The site on this actinomycete nitroreductase posed a mixed chemical problem. Its helical surface displayed valines, leucines and a methionine, interspersed with arginines, so a binder had to cover greasy side chains while living alongside long, positively charged ones that are costly to take out of water.

The target sequence: MDARPGIDRSRAVRRVRRGRSRPAGRYRDAMRRALFVRVNRVVNVVVRRLGLRRFRGGDLLLLTTTGRRSGQRRTTPLLHLARDGGWLVVASNGGADWEPGWWLNLRAGAPGTVEVDGRAVPVRGEEVTGPEREQLWGELTERVFDFDSYQAKVSRRIAVVRLTPTSG

The starting design, a 65-residue minibinder built from β-strands: DDDEEEIWREEDDQGLKAKLIKSGGYLYTIFTQPDPEDDTVTYVYELVFDLKNPDKYTLKFLAKR

Co-folded model of the target and the binder:
Amino acid sequence: MDARPGIDRSRAVRRVRRGRSRPAGRYRDAMRRALFVRVNRVVNVVVRRLGLRRFRGGDLLLLTTTGRRSGQRRTTPLLHLARDGGWLVVASNGGADWEPGWWLNLRAGAPGTVEVDGRAVPVRGEEVTGPEREQLWGELTERVFDFDSYQAKVSRRIAVVRLTPTSG
Amino acid sequence: DDDEEEIWREEDDQGLKAKLIKSGGYLYTIFTQPDPEDDTVTYVYELVFDLKNPDKYTLKFLAKR
């Protein structure tokens, strides 16, 4: 099992510099973050274009939200667990240290749309808190993806989000 | 089905940002990544998906430009 995407970090860190000296650790971190963002964008395009139902061993849904500042619709593929007529998703942003835009939009009260199994369902998003959050984090980590590995990389507490249909 | 088919491309004024090529049961995504500290340097990468096992991908460094 590969623990991460196949980037040889030593090659990126050790490239020849054009007359500038810089701390290797800070450059390595900056390059890793930049590449991570670009790779995730590319992977999202691939997942959407191919209509993948599973990725990295987990089931996918597509969540579309409207951007807080731009007003533009943005669609993000998310690993999920179906529960109680809705879906549980994790605002891990692939291990990035900042919140994903879809969660910030939902947290601000913006509506969302889940697409899964050929259905498009309007939803609202609410954070799961307290002991229930801890129980569901464990279940998501066991059944969906090793989210503990992402939590270890960030200082923020990664949210568990309940997506609930709003068609009632 | 063994022929290369380019199914998506994104470019800007600086050239190719990414392209997506389907060939032989695989999906190849070639894309560029600017150096975060030197805007005269760009790296070229490839993501390869096996369409029979799309659970993961392989990332390869191709070139520095």

Every effect here came from comparing predicted interfaces, so structures and outcomes alike were computed rather than measured. Each variant carried one mutation, made on the best design so far and judged against it.

## Variant 1: F49V

The binder was altered by F49V, and its predicted grip on the target loosened. Phe49, on the binder's fourth strand, had rested against the target's Val46 and Phe55. With valine there, the binder could no longer be placed with confidence. Valine is hydrophobic and suits a strand, so the likely trouble was its shorter reach.

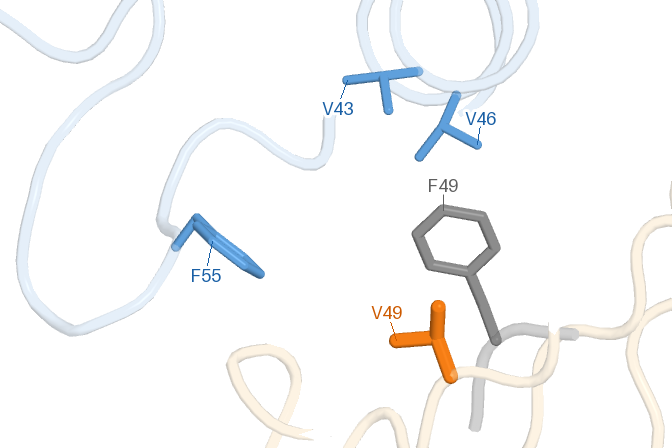
F49V, with the old side chain in gray, the new one in orange, and target residues Val43, Val46 and Phe55 in blue. Here and below, any dashes link polar atoms that lie close in one sampled model; the text goes by what most predictions agree on, which may be fewer bonds.

## Variant 2: Y43V

Put simply, Y43V made the binder stick less tightly in the prediction. Tyr43, also on the binder's fourth strand, had hydrogen-bonded to the target's Tyr27 and lain against its Met31. Valine offers neither a hydroxyl nor a broad ring. Either loss could have mattered, and the variant's placement was too uncertain to separate them.

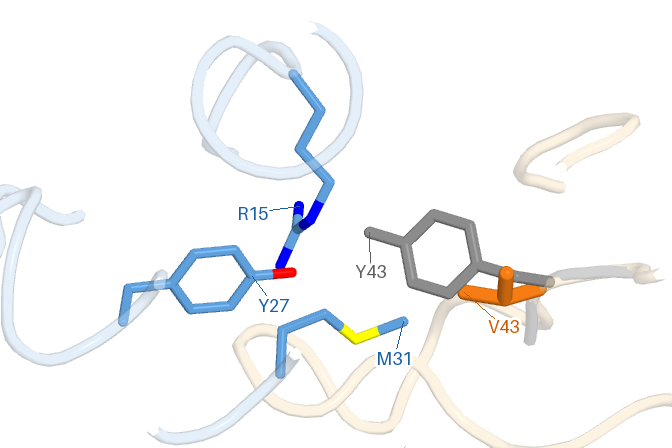
Y43V, laid onto the earlier design's pose, with target residues Arg15, Tyr27 and Met31.

## Variant 3: F49E

The outcome of F49E was a less stable modelled complex, with no dependable binding arrangement. A carboxylate replaced the binder ring that had met the target's Val46 and Phe55. Those side chains cannot compensate a charge for the water it would shed, which probably made glutamate a poor match.

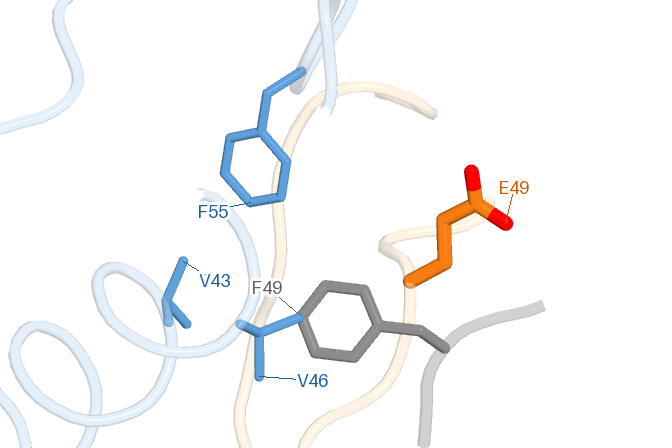
F49E, laid onto the earlier design's pose, with target residues Val43, Val46 and Phe55.

## Variant 4: F61M

As for F61M, the binder was predicted to hold the target about as well as the best design so far. Neither side chain at this position on its fifth strand made lasting contact with the target. The binder moved, and its Tyr45 lost touch with the target's Met31, at no evident cost. The mutation was not kept.

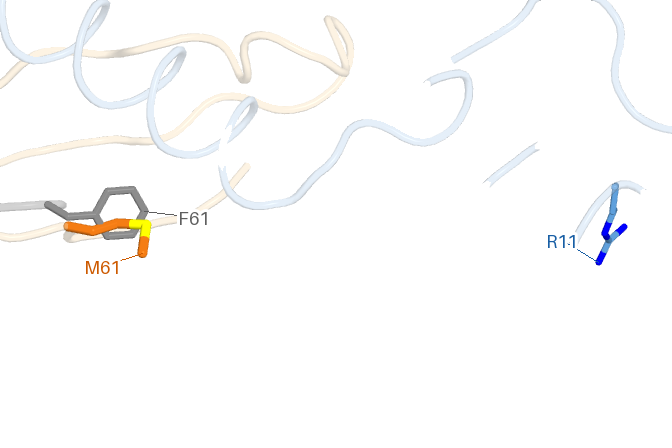
F61M, shown with the target's Arg11.

## Variant 5: Y45M

Altering the binder by Y45M loosened its predicted grip greatly. Tyr45, on the binder's fourth strand, had covered the target's Met31 and Leu35, one helical turn apart. The variant gave no reliable docking geometry. Presumably a flat, rigid ring bridged those side chains in a way that a narrow, flexible methionine could not.

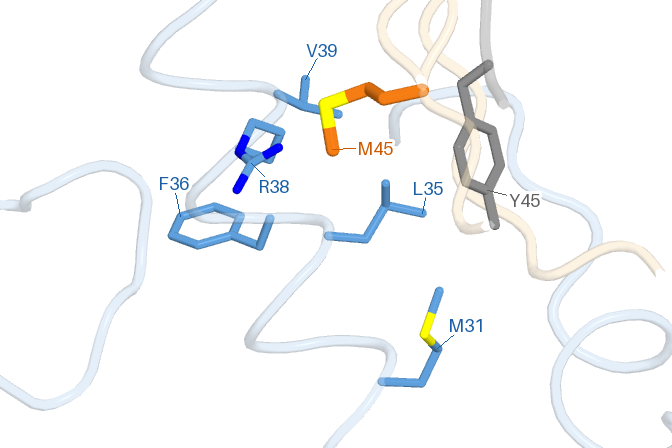
Y45M, laid onto the earlier design's pose, with target residues including Met31, Leu35 and Val39.

## Variant 6: Y57K

Y57K made the binder stick less tightly, as modelled. From a binder loop, Tyr57 had touched the target's Pro5, Val39 and Phe55 and hydrogen-bonded to its Arg56. Lysine removed the ring and put a positive charge at a position that had faced an arginine. Both changes plausibly hurt, though the new complex was too poorly defined to inspect.

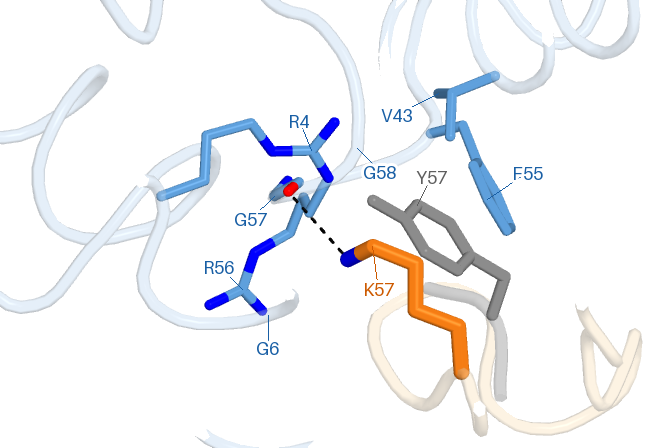
Y57K, with target residues including Val43, Phe55 and Arg56.

## Variant 7: Y43Q

The result of Y43Q was a destabilized predicted complex, again without a trustworthy placement. Glutamine can form hydrogen bonds, yet it did not stand in for the binder tyrosine that had engaged the target's Tyr27 and Met31. Together with Y43V, this suggested that the position needed the ring, perhaps both for packing and to hold the hydroxyl in place.

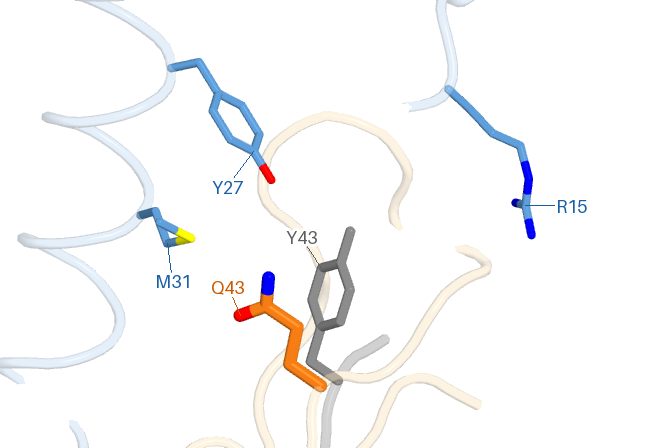
Y43Q, with target residues Arg15, Tyr27 and Met31.

## Variant 8: T29R

With T29R, the binder was predicted to bind far more loosely. Thr29, on its third strand, had sat against the target's Val42, in the middle of the hydrophobic stretch. No convincing arrangement emerged with arginine. A long, charged side chain probably had no room there, and the target's own arginines may have repelled it.

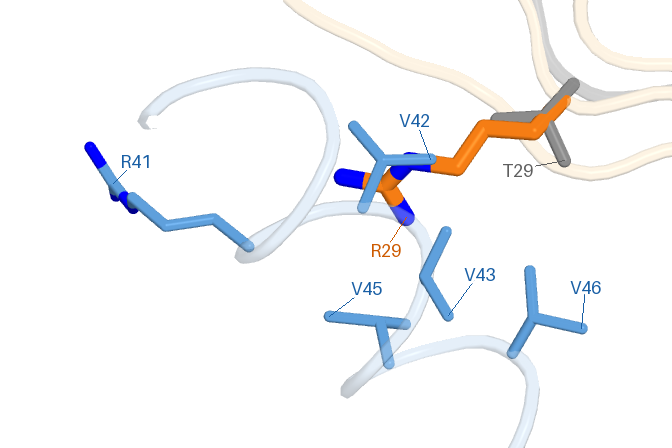
T29R, laid onto the earlier design's pose, with target residues including Arg41, Val42 and Val46.

## Variant 9: Q33E

The binder was changed by Q33E, and its computed grip slackened. Gln33, on its third strand, had nestled among the target's Met31, Ala34 and Leu35. Glutamate has nearly the same shape, which pointed to the cost of a charge among nonpolar neighbors, although the variant's position was uncertain. The starting design remained the best design so far.

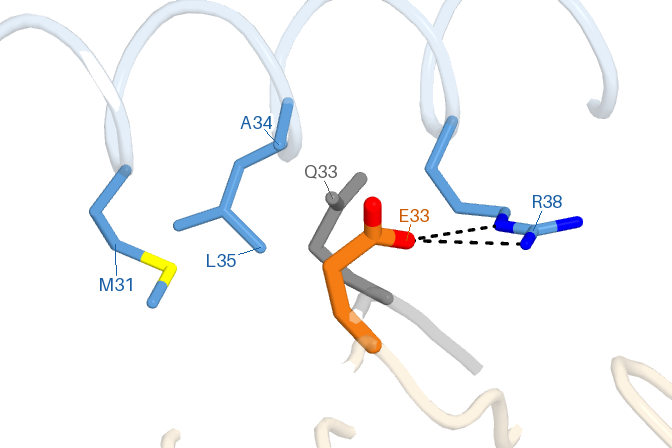
Q33E, with target residues Met31, Ala34, Leu35 and Arg38.

## Variant 10: T29S

In short, T29S made the binder stick more tightly in the prediction. Its Ser29 still met the target's Val42, as threonine had, and its Trp8 gained contact with the target's Arg41. Removing a methyl group may have let the sheet settle more comfortably on the helix, consistent with the poor showing of bulky arginine. T29S was carried forward.

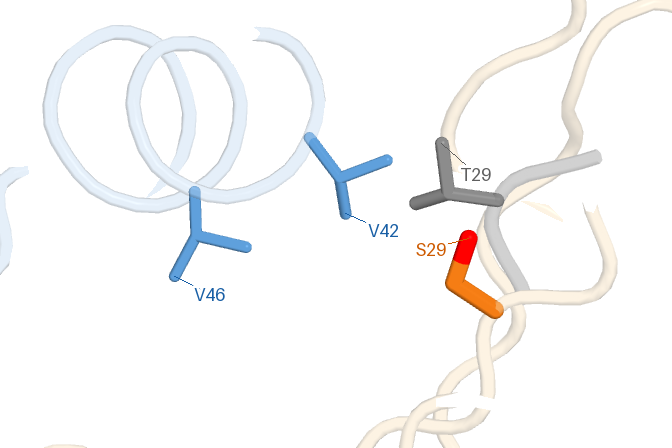
T29S, with target residues Val42 and Val46.

## Variant 11: E10T

The effect of E10T was to destabilize the modelled complex. Glu10, on the binder's first strand, had lain along the target's Arg41 and formed a salt bridge with it, whereas threonine found no regular partner. The binder also moved, separating its Trp8, Leu20 and Ser29 from the target's Arg41, Val46 and Val42, respectively. The charge pair had apparently helped to hold this edge of the sheet down.

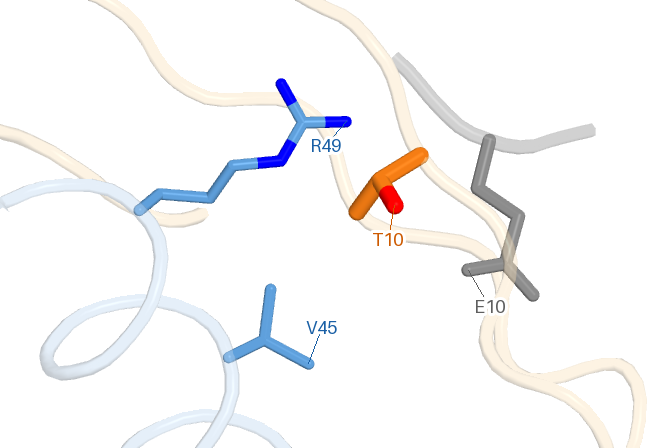
E10T, with the old binder laid onto the new pose, beside target residues Val45 and Arg49.

## Variant 12: P34L

For P34L, predicted binding was much like that of the best design so far. Pro34, on the binder's third strand, had only grazed the target's Arg38, and leucine made no consistent contact in the repositioned complex. Extra hydrophobic surface seemed to offer nothing without a partner, and proline stayed.

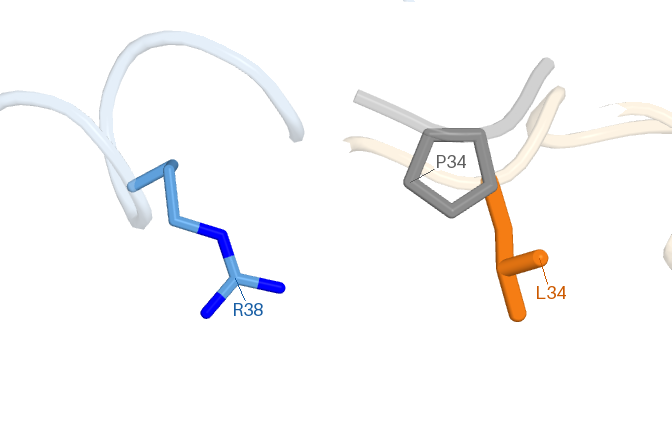
P34L, shown with the target's Arg38.

## Variant 13: F31M

The binder was altered by F31M, and its predicted grip stayed about as it was. On its third strand, Phe31 had contacted the target's Leu35, Arg38 and Val39, while methionine reached Arg38, Val39 and Val42. The target's Leu35 lost the binder's Gln33 but gained its Leu59, and the binder's Tyr45 parted from the target's Met31. These exchanges appeared to balance, and phenylalanine was retained.

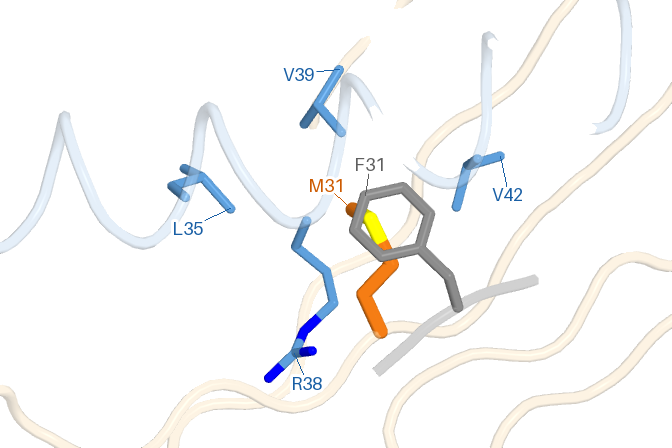
F31M, with target residues Leu35, Arg38, Val39 and Val42.

## Variant 14: K52D

Put simply, K52D left the modelled binder sticking much as before. Neither lysine nor aspartate in this binder loop engaged the target persistently, although the binder's Phe49 picked up contact with the target's Val46. Even against an arginine-rich protein, an acid with no partner seemed to bring little, and it was not adopted.

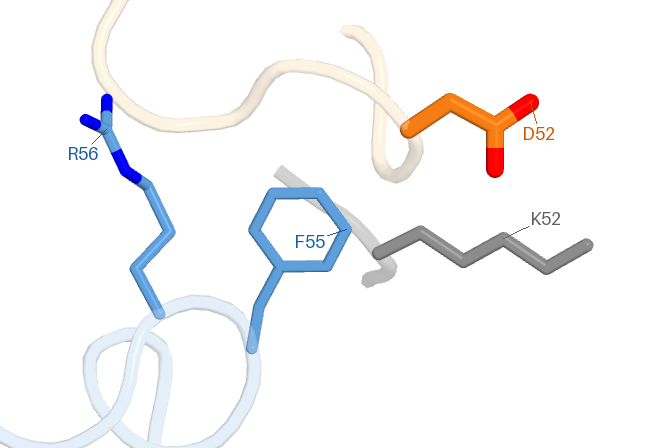
K52D, with target residues Phe55 and Arg56.

## Variant 15: F49I

The outcome of F49I was a complex of essentially unchanged predicted stability. In the best design so far, the binder's Phe49 leaned on the target's Val43, whereas isoleucine met the target's Phe55. The binder resettled, and its Trp8 left the target's Arg41. Isoleucine may have supplied nonpolar bulk that valine and glutamate lacked, though those were tried before T29S. Phenylalanine stayed.

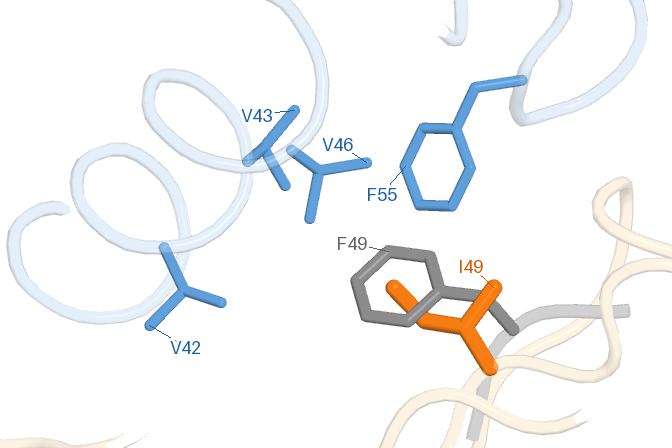
F49I, with target residues Val42, Val43, Val46 and Phe55.

## Variant 16: W8D

As for W8D, the binder was predicted to bind more tightly. Trp8, on its first strand, had spread across the target's Arg41, Val45 and Arg49, and aspartate instead formed a salt bridge with that Arg49. As the binder moved, its Glu10 traded a bridge to the target's Arg41 for bridges to Arg48 and Arg49, plus contact with Val45.

The binder's Leu20 and Ser29 gave up their packing against the target's Val46 and Val42, respectively. Better charge pairing along the first strand apparently outweighed the lost nonpolar contact. W8D was carried forward with T29S.

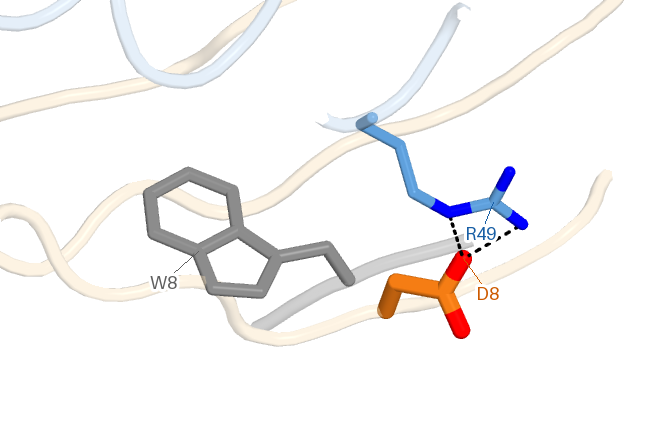
W8D, with the old binder laid onto the new pose, beside the target's Arg49.

## Variant 17: F31M

The binder, now carrying Asp8, was again altered by F31M, and its predicted grip loosened sharply. Its Phe31 had contacted the target's Leu35, Arg38 and Val42, and methionine exchanged Leu35 for Val39. The binder shifted, losing the Glu10 salt bridge and Glu11 backbone hydrogen bond to the target's Arg48, along with the Asp12 backbone hydrogen bond to the target's Arg74.

A new hydrogen bond from the binder's Asp13 to the backbone of the target's Thr75 evidently did not compensate. The same mutation had been neutral earlier, so the arrangement adopted after W8D probably depended more on the rigid ring.

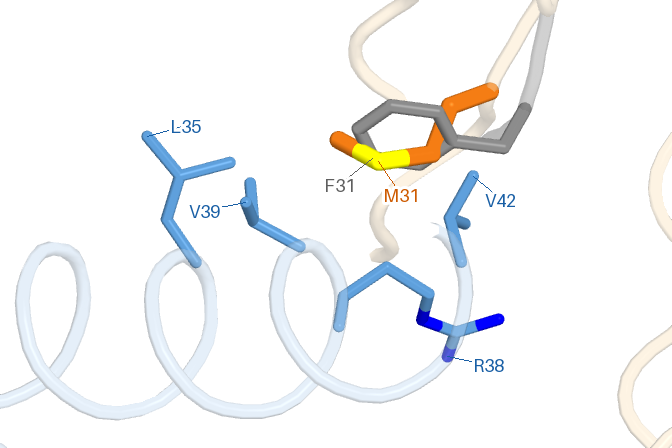
F31M, with the old binder laid onto the new pose, beside target residues Leu35, Arg38, Val39 and Val42.

## Variant 18: S29A

S29A made the binder stick more tightly, as computed, and was carried forward. Serine and alanine at this third-strand position both just brushed the target's Val42 and Val46, so the contacts did not explain the gain. One reading that fitted arginine, threonine, serine and alanine alike was that the spot favored a small side chain, preferably with no polar group to bury beside the valines.

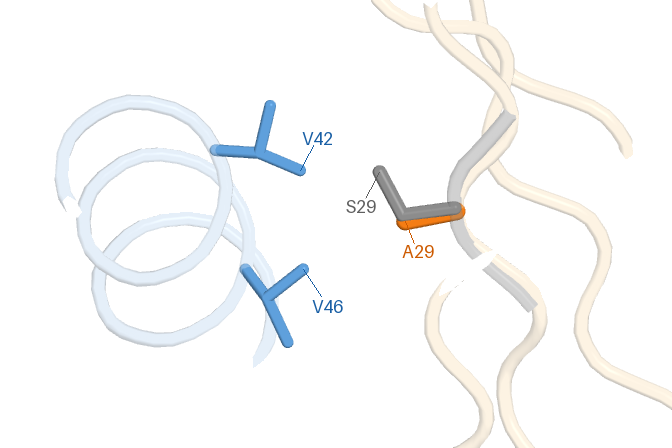
S29A, with target residues Val42 and Val46.

## Variant 19: E11W

The result of E11W was a less stable predicted complex. Glu11, on the binder's first strand, had hydrogen-bonded through its backbone to the target's Arg48, while tryptophan lay against the target's Val45 and Arg49. The binder's Glu10 lost its bridge to that Arg48, and its Gln14 lost both contact with the target's Arg41 and a hydrogen bond to the target's Asn93. The ring seemed to disrupt more than it added, so glutamate stayed.

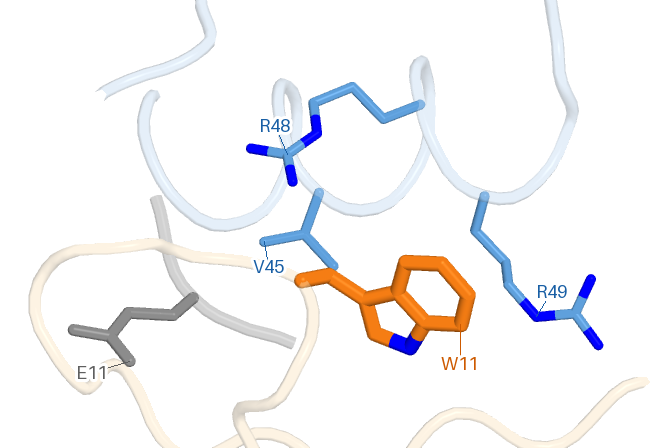
E11W, with target residues Val45, Arg48 and Arg49.

## What this target wanted from a binder

The best design overall was variant 18: DDDEEEIDREEDDQGLKAKLIKSGGYLYAIFTQPDPEDDTVTYVYELVFDLKNPDKYTLKFLAKR

It differed from the start by W8D+T29A and was predicted to bind far better, with a confidently modelled interface.

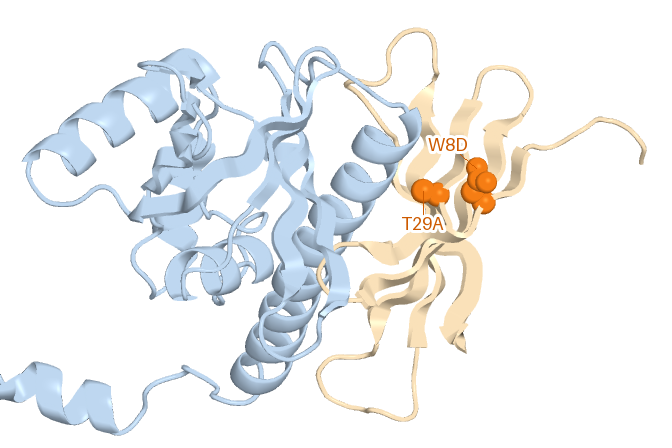
The whole final complex, with the target in pale blue, the binder in pale orange, and the side chains that differ from the start as orange spheres.

The predictions favored a sheet that laid aromatic side chains over the target's hydrophobic helical surface. The binder's Tyr43 met the target's Tyr27 and Met31, its Tyr45 spanned the target's Met31 and Leu35, and its Tyr57 ended up against the target's Val39 and Val43. Every replacement tried for these tyrosines fared worse. Binder position 31 was safest as phenylalanine, since tolerance of methionine did not survive a change elsewhere. Position 49 suited a sizeable hydrophobe, phenylalanine or isoleucine, while position 29 did best small and nonpolar, and position 33 preferred neutral glutamine to glutamate.

Along the binder's first strand, the predictions favored acids placed to meet particular arginines, with Asp8 pairing with the target's Arg49 and Glu10 with the target's Arg48. The mutations at binder positions 34, 52 and 61, which had little or no contact, made no appreciable difference. What the predictions argued against was tryptophan in place of an acid at position 8 or 11, giving up the acid at position 10, removing the tyrosine rings, and putting charge into the hydrophobic face, above all a bulky arginine at position 29.